# Reshaping a nanobody against a lysozyme inhibitor domain

The target was a C-type lysozyme inhibitor domain-containing protein from a Betaproteobacteria bacterium: MRHFAGFIATLTVSTGLANTNALQRTEAVQSGLYRCHQAAQVMVKSIAPDQSSIVIQFKGKDYLLFAIDTDTGALRYQDPRSGITWIKIPLKSMLLDSRLGRQLANDCRL

The starting binder was a nanobody (VHH) of 125 residues: DVQLVESGGGLVQPGGSLRLSCAASGRTVSSYAMGWFRQAPGKAREFVVAINSRGSTKDAVSLEGRFTISRDNAKNTVYLQINSLRPEDTAVYYCASGDEYGGYVPEEEELYDYWGQGTLVTVSS

In silico complex, binder last:
Amino acid sequence: MRHFAGFIATLTVSTGLANTNALQRTEAVQSGLYRCHQAAQVMVKSIAPDQSSIVIQFKGKDYLLFAIDTDTGALRYQDPRSGITWIKIPLKSMLLDSRLGRQLANDCRL
Amino acid sequence: DVQLVESGGGLVQPGGSLRLSCAASGRTVSSYAMGWFRQAPGKAREFVVAINSRGSTKDAVSLEGRFTISRDNAKNTVYLQINSLRPEDTAVYYCASGDEYGGYVPEEEELYDYWGQGTLVTVSS
């Protein structure tokens, strides 16, 4: 009797566990009327479907703000011409005049 | 790859002064927001003072101007000068670095992405 060589089956295991939460955590500014300190108000009127821009109204004027990447967890949208900037952090939002370096509306919440 | 190292903490007497240093690597201090925060035992971390790339500064109003930030671009270092020290100034002091917001000097710790390990300041009572 002769020996027989076994065969080796290669099993490929695919793992798809890592990506679902990251894709579903697309952070978006919420639309609506934000009430801020000192009776200031900011209306977030619309958000682009890909979240690359938002339209806000402040003191009767509309601003188209474009997303800017940050190294923090903050969301940042800016009009590069005027310097009007919307910042969202976990517990509040704010409106800045980045050219003049001042807060226009602080502690803004829905 | 950004590293911030605070030094200069220690025991001081009330009414004294102290200067803290923050040596930075991996980020040029003159091109970013640089700030000091502190955390007293059992309290939330709070803003102390910051400087932006334009050299504009902002300090916490509650600290009554006793805290001053400066920087030495040649040494890539920022400083915190603390004057008229009080027992309630006892805290761990942190250096932090964040993005540029034009002329705005950020006070919010969520706008700072790199943090040092902290240095302890103890003001004897």

Residues are numbered sequentially along each chain, not by an antibody scheme. The site combined target strands bearing Arg76, Ile87, Ile89, Met94, Leu96, Gly101 and Gln103 with loops around Asp71 and Ser98. The binder approached mainly through CDR3, which holds every swapped position unless noted. At the edges, its CDR1 Arg27 formed a salt bridge with target Asp71, and its CDR2 Arg54 hydrogen-bonded to the backbone of target Arg99.

Every structure and binding outcome here was computed, and none was measured. Each design was compared with the parent sequence, meaning the best one up to that point.

## Design 1: Y104D and E110L

Binder Tyr104 lay against target Leu96, Gly101 and Gln103 and hydrogen-bonded to Gln103, while binder Glu110 rested on target Ile89. Predicted binding after Y104D and E110L was far weaker, and the parent sequence stayed.

No reliable pose emerged. A short, charged aspartate probably could not cover the surface beneath the ring, although the leucine may have contributed.

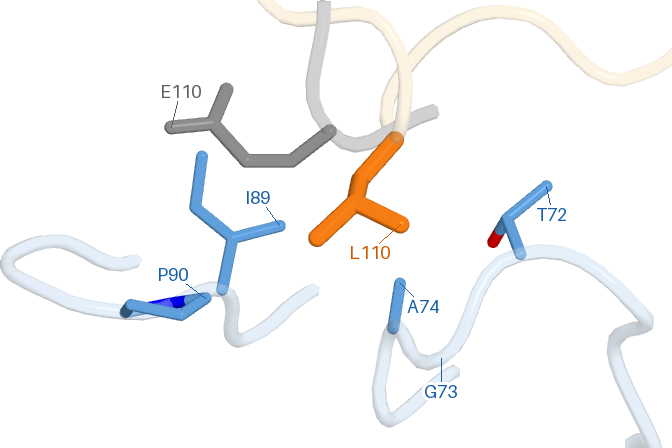
E110L beside target Thr72, Ala74, Ile89 and Pro90, with the old side chain gray, the new one orange and target residues blue. Throughout, dashed lines are the polar contacts of just the one model drawn; the discussion ignores those that don't recur across predictions.

## Design 2: Y104H and L111V

Binder Tyr104 again left its patch around target Leu96, and binder Leu111 had only grazed target Thr72, Ala74, Ile87 and Ile89. With Y104H and L111V applied, contact with the target was expected to weaken sharply, so neither was kept.

The binder could not be placed with confidence. Histidine retains a ring, but perhaps one too small and polar for this patch.

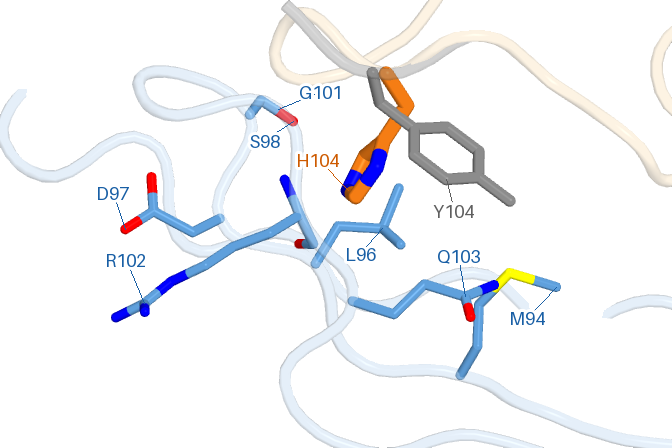
Y104H, laid onto the parent's pose, near target Leu96, Gly101 and Gln103.

## Design 3: G103L and D113N

Binder Gly103 made a backbone-to-backbone hydrogen bond with target Ser98. Binder Asp113 touched target Asp71 and Thr72, putting like charges close together. Computed affinity following G103L and D113N turned out higher, and this became the parent sequence.

Leu103 kept the backbone bond and added contact with target Arg99 and Leu100. Asn113 kept its neighbours and hydrogen-bonded to the Asp71 backbone. Added packing and relief of repulsion could both have helped.

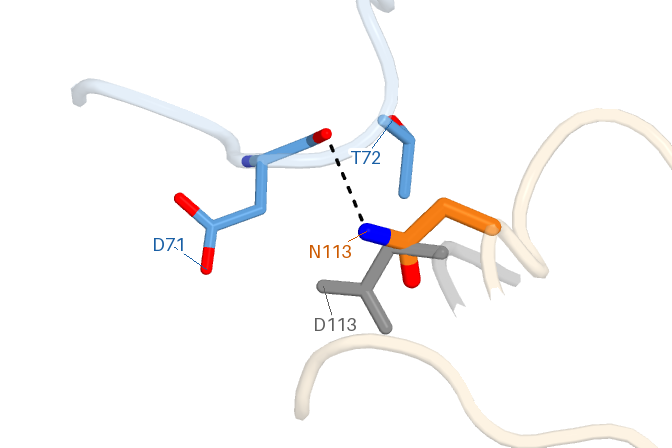
D113N beside target Asp71 and Thr72.

## Design 4: A33V and L103Y

Binder Ala33, in CDR1, had no lasting target contact, while binder Leu103 bonded to target Ser98 and leaned on Arg99 and Leu100. When introduced, A33V and L103Y improved predicted binding, and both were carried forward.

Val33 also stayed clear of the target. Tyr103 held the Ser98 bond and lay against Arg99, but no longer Leu100. Aromatic rings often pair well with arginine, yet the contacts alone did not explain the gain.

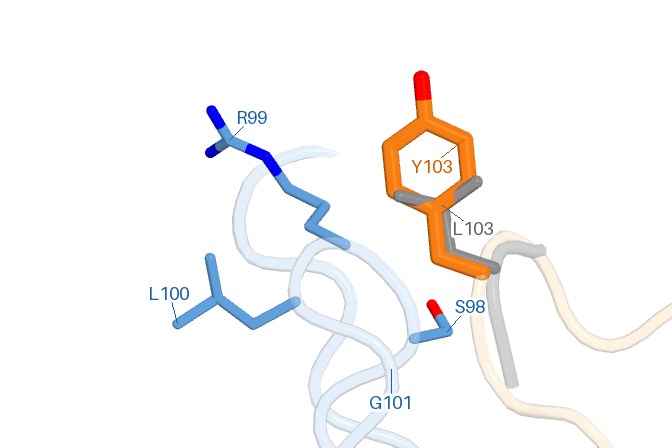
L103Y near target Ser98, Arg99 and Leu100.

## Design 5: Y101E and N113D

Binder Tyr101 sat against target Arg76 and Ile87, and binder Asn113 now rested on target Thr72. Modelled binding after Y101E and N113D was much weaker, and the parent sequence stood.

There was no trustworthy pose. Glutamate might seem a natural partner for Arg76, but it would cover Ile87 poorly, and Asp113 probably restored the repulsion with target Asp71.

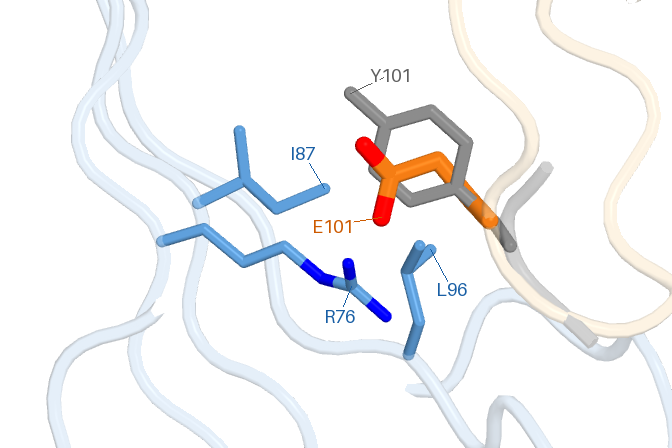
Y101E near target Arg76, Ile87 and Leu96.

## Design 6: Y101L and N113K

The same binder residues changed: Tyr101, against target Arg76 and Ile87, and Asn113, against target Thr72. With Y101L and N113K applied, contact with the target was predicted to strengthen, giving a new parent sequence.

Leu101 kept both neighbours, suggesting that nonpolar bulk could serve without a ring. Lys113 lay against target Asp71 and hydrogen-bonded to its backbone. A positive charge plausibly suited this acidic spot, though no salt bridge appeared.

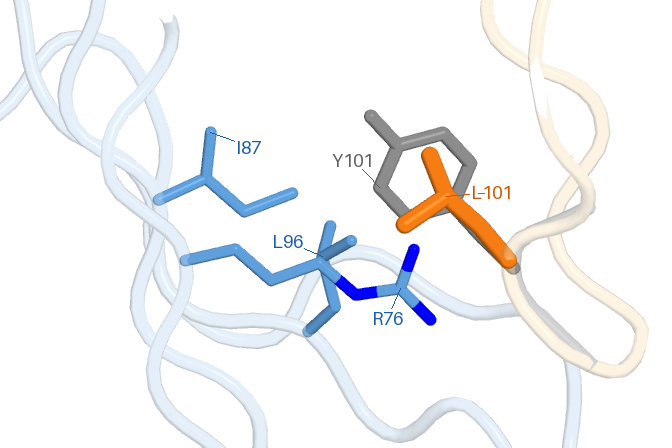
Y101L near target Arg76, Ile87 and Leu96.

## Design 7: V29P and Y104F

Binder Val29, in CDR1, made no steady target contact, while binder Tyr104 covered target Leu96, Gly101 and Gln103. Predicted affinity following V29P and Y104F turned out far lower, and both were dropped.

Pro29 remained off the target. Phe104 kept Gly101 and made a backbone hydrogen bond to Gln103, but lost Leu96. Binder Tyr103 let go of target Ser98 and Arg99, and binder Glu108 lost its bond to Gln103. New contacts, including salt bridges to target Arg76 and Lys92, evidently did not compensate. The missing hydroxyl may have shifted CDR3, or proline may have disturbed CDR1.

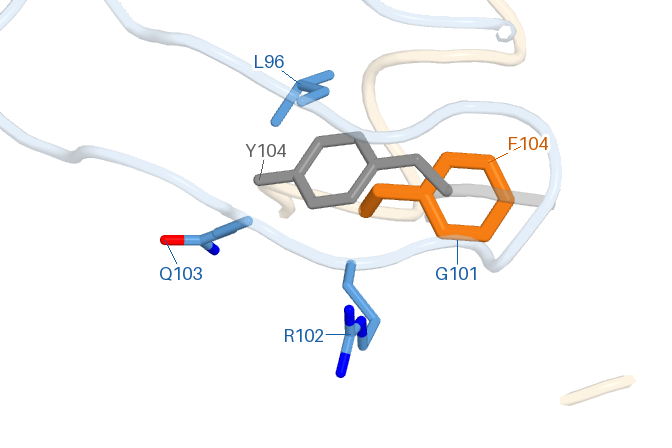
Y104F near target Leu96, Gly101 and Gln103.

## Design 8: Y103D and Y112D

Binder Tyr103 bonded to target Ser98 and lay along Arg99, while binder Tyr112 only brushed target Thr72. When introduced, Y103D and Y112D severely impaired predicted binding, leaving the parent sequence in place.

No dependable pose was found. Losing two rings may have cost packing and loop support, and more negative charge near target Asp71 was probably unwelcome.

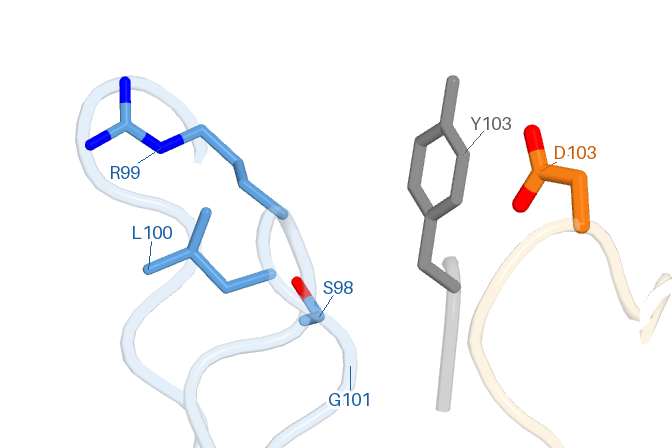
Y103D, laid onto the parent's pose, near target Ser98, Arg99 and Leu100.

## Design 9: Y103G and K113D

These swaps restored two starting residues, removing binder Tyr103 from target Ser98 and Arg99, and binder Lys113 from target Asp71. Computed binding after Y103G and K113D was far weaker, so neither was retained.

Gly103 only skimmed target Ser98 and Gly101, and Asp113 again set like charge beside Asp71. Binder Leu101 also slipped off target Ile87, although binder Glu108 gained a salt bridge with target Lys92. A floppier loop and renewed repulsion were plausible causes.

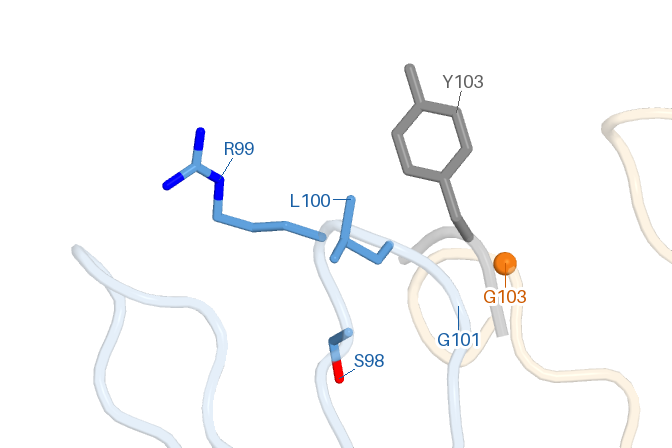
Y103G near target Ser98, Arg99 and Gly101.

## Design 10: L101Y and E108D

Binder Leu101 touched target Arg76 and Ile87. Binder Glu108 rested on target Ile89 and Met94 and hydrogen-bonded to Gln103. With L101Y and E108D applied, contact with the target was expected to strengthen, and this became the parent sequence.

Tyr101 kept the same neighbours. Asp108 stayed on Ile89, gave up Met94 and Gln103, and formed a salt bridge with target Lys92. The shorter acid may have fitted that pairing well, but the restored ring could share the credit.

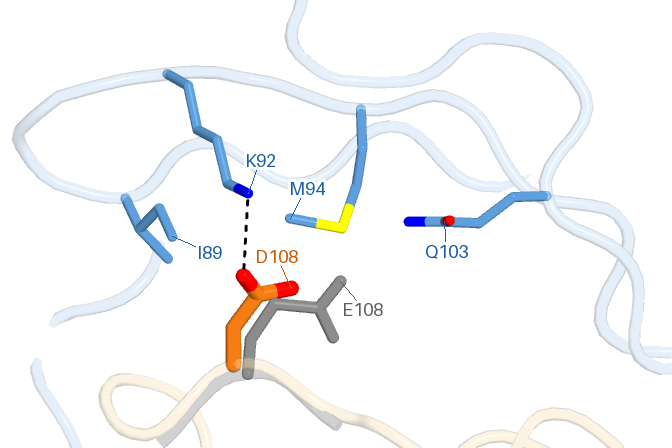
E108D near target Ile89, Lys92, Met94 and Gln103.

## Design 11: L111R and Y112F

Binder Leu111 lightly touched target Thr72, Ala74, Ile87 and Ile89, and binder Tyr112 brushed Thr72. Modelled affinity following L111R and Y112F turned out much lower, and the parent sequence held.

The pose was uncertain. Arginine would bring charge to a largely nonpolar patch, which seemed more disruptive than removing a hydroxyl, though neither swap was tested alone.

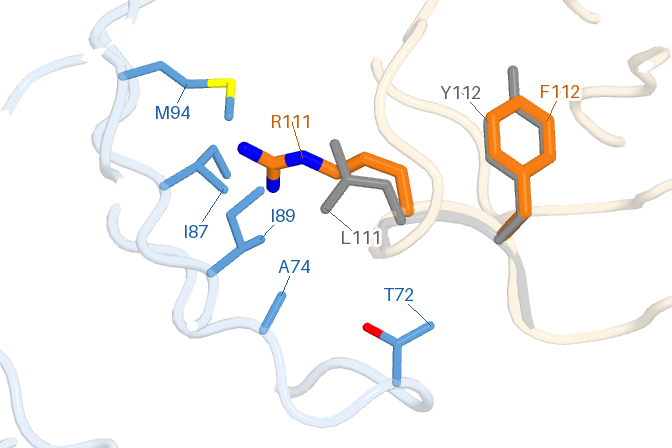
L111R and Y112F, laid onto the parent's pose, near target Thr72, Ala74, Ile87 and Ile89.

## Design 12: Y101F and Y104N

Binder Tyr101 met target Arg76 and Ile87, while binder Tyr104 met target Leu96, Gly101 and Gln103. When introduced, Y101F and Y104N greatly impaired predicted binding and were discarded.

Phe101 kept its neighbours, added Leu96 and made a backbone hydrogen bond to target Ser98. Asn104 retained Leu96 and Gly101 but lost both packing and bonding with Gln103, making it the likelier cause.

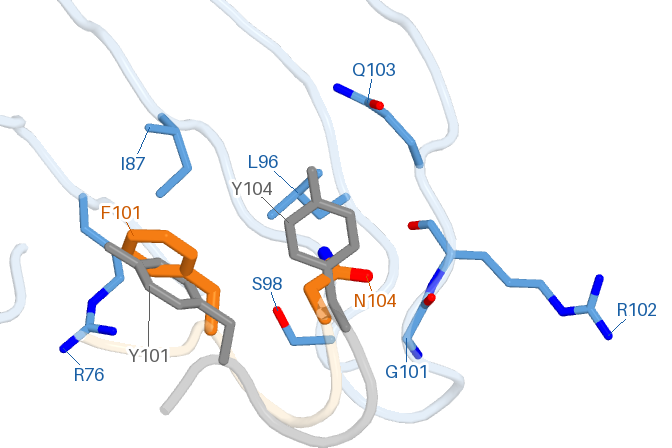
Y101F and Y104N near target Arg76, Ile87, Leu96, Ser98 and Gln103.

## Design 13: Y104R and L111F

Binder Tyr104 spanned target Leu96, Gly101 and Gln103, and binder Leu111 grazed the patch around target Ile87 and Ile89. Predicted binding after Y104R and L111F was far weaker, and the parent sequence remained.

No convincing pose resulted. Arginine can donate hydrogen bonds but may have been a poor cover for Leu96, while phenylalanine may have crowded its surroundings.

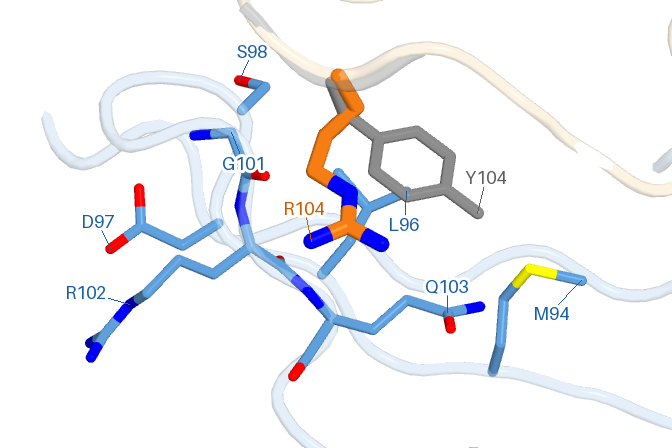
Y104R, laid onto the parent's pose, near target Leu96, Gly101 and Gln103.

## Design 14: Y101G and Y103R

Binder Tyr101 lay on target Arg76 and Ile87, and binder Tyr103 engaged target Ser98 and Arg99. With Y101G and Y103R applied, contact with the target was predicted to weaken greatly, so both were set aside.

Gly101 of the binder scarcely reached Arg76, and neighbouring Glu100 lost its backbone bond to that residue. Arg103 kept the Ser98 bond but left Arg99, perhaps through charge repulsion. Binder Tyr104 also lost target Gly101, suggesting wider loosening.

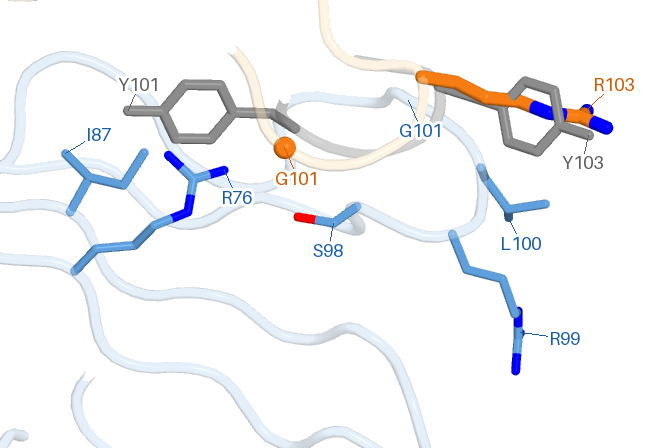
Y101G and Y103R near target Arg76, Ile87, Ser98 and Arg99.

## Design 15: D99Y and G102L

Binder Asp99 sat near the like-charged target Asp71, and binder Gly102 just brushed target Ser98. Computed affinity following D99Y and G102L turned out far lower, and the parent sequence was kept.

The binder had no reliable placement. Removing a repulsion looked attractive, but these small residues may have allowed a loop shape that bulky ones could not.

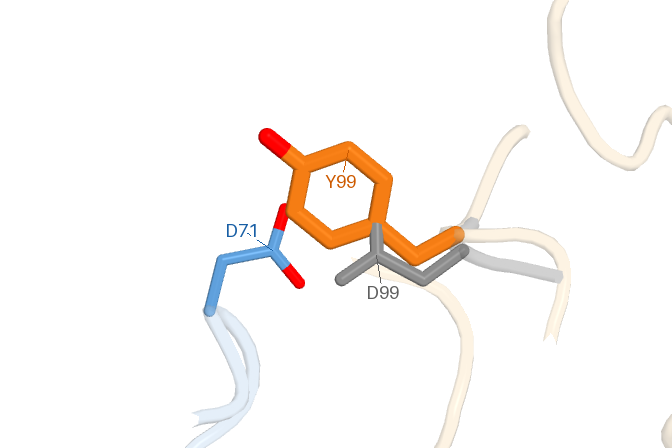
D99Y near target Asp71.

## Design 16: E100F and K113R

Binder Glu100 hydrogen-bonded through its backbone to target Arg76, and binder Lys113 bonded to the backbone of target Asp71. When introduced, E100F and K113R badly impaired modelled binding, so neither was adopted.

Phe100 kept its bond, while Arg113 touched Asp71 and Thr72 without one. Binder Arg27 regained its salt bridge with Asp71, but binder Tyr104, Asp108 and Glu110 lost contacts with target Gln103, Ile89 and Thr72, respectively. Either swap may have nudged CDR3 out of position.

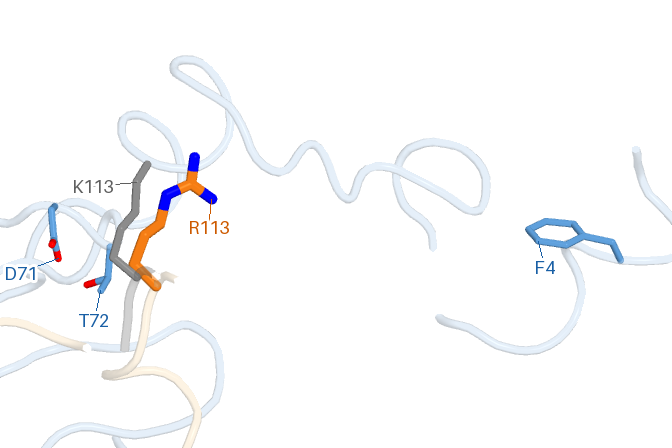
K113R near target Asp71 and Thr72.

## Design 17: R27Y and L111F

Binder Arg27, in CDR1, only grazed target Asp71 in this parent, and binder Leu111 skimmed target Thr72, Ala74, Ile87 and Ile89. Predicted binding after R27Y and L111F was much weaker, and the parent sequence stayed.

No pose could be trusted, and such light contacts explained little. Lost attraction to Asp71 or crowding by the phenylalanine may have been responsible.

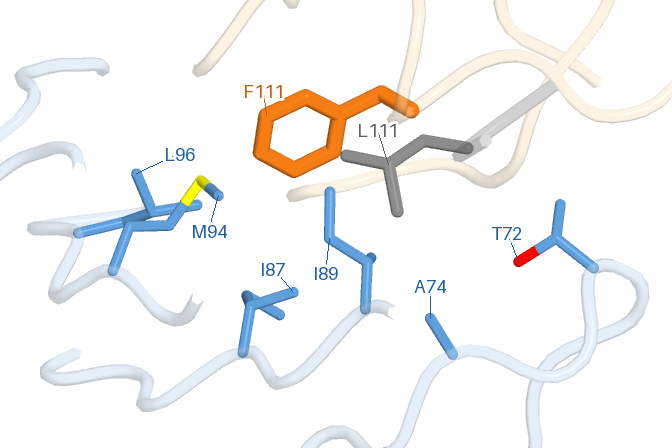
L111F near target Thr72, Ala74, Ile87 and Ile89.

## The best design

Design 10 was the best overall, with a confidently modelled interface and far stronger predicted binding than the start. Its net changes were A33V, G103Y, E108D and D113K.

Its sequence was: DVQLVESGGGLVQPGGSLRLSCAASGRTVSSYVMGWFRQAPGKAREFVVAINSRGSTKDAVSLEGRFTISRDNAKNTVYLQINSLRPEDTAVYYCASGDEYGYYVPEDEELYKYWGQGTLVTVSS

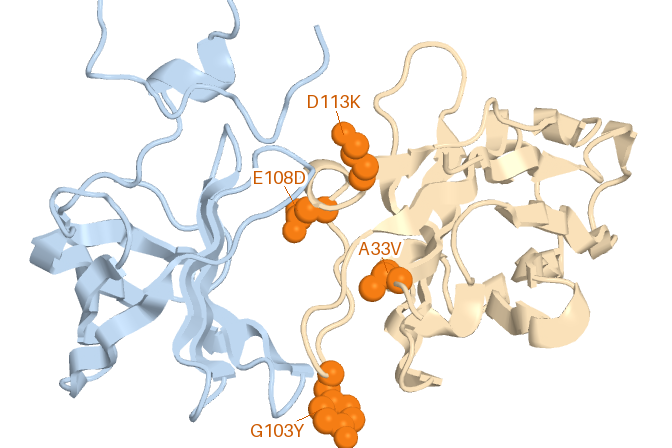
The final complex, with the target pale blue, the binder pale orange and side chains that differ from the start as orange spheres.

## What this target wants

The predictions favored an interface carried by CDR3, though paired swaps left each position's role an inference. Binder position 104 favored tyrosine, covering target Leu96 and Gly101 and hydrogen-bonding to Gln103. Every design that replaced it fared far worse, even with phenylalanine. Position 101 favored nonpolar bulk, tyrosine or leucine, against target Arg76 and Ile87. Position 103 favored tyrosine or leucine against target Arg99, with its backbone bonded to Ser98.

Around that core, the predictions favored aspartate at binder 108, paired with target Lys92, and lysine or asparagine at binder 113, beside target Asp71. Binder Glu100 and Glu110 added backbone bonds to target Arg76 and Thr72.

The predictions argued against charge or glycine at binder 101 and 103, and against returning aspartate to 113. Even arginine at 113, paired with E100F, did poorly. They also favored leaving binder Asp99, Gly102, Leu111 and Tyr112 alone, since few contacts did not make a position free to change.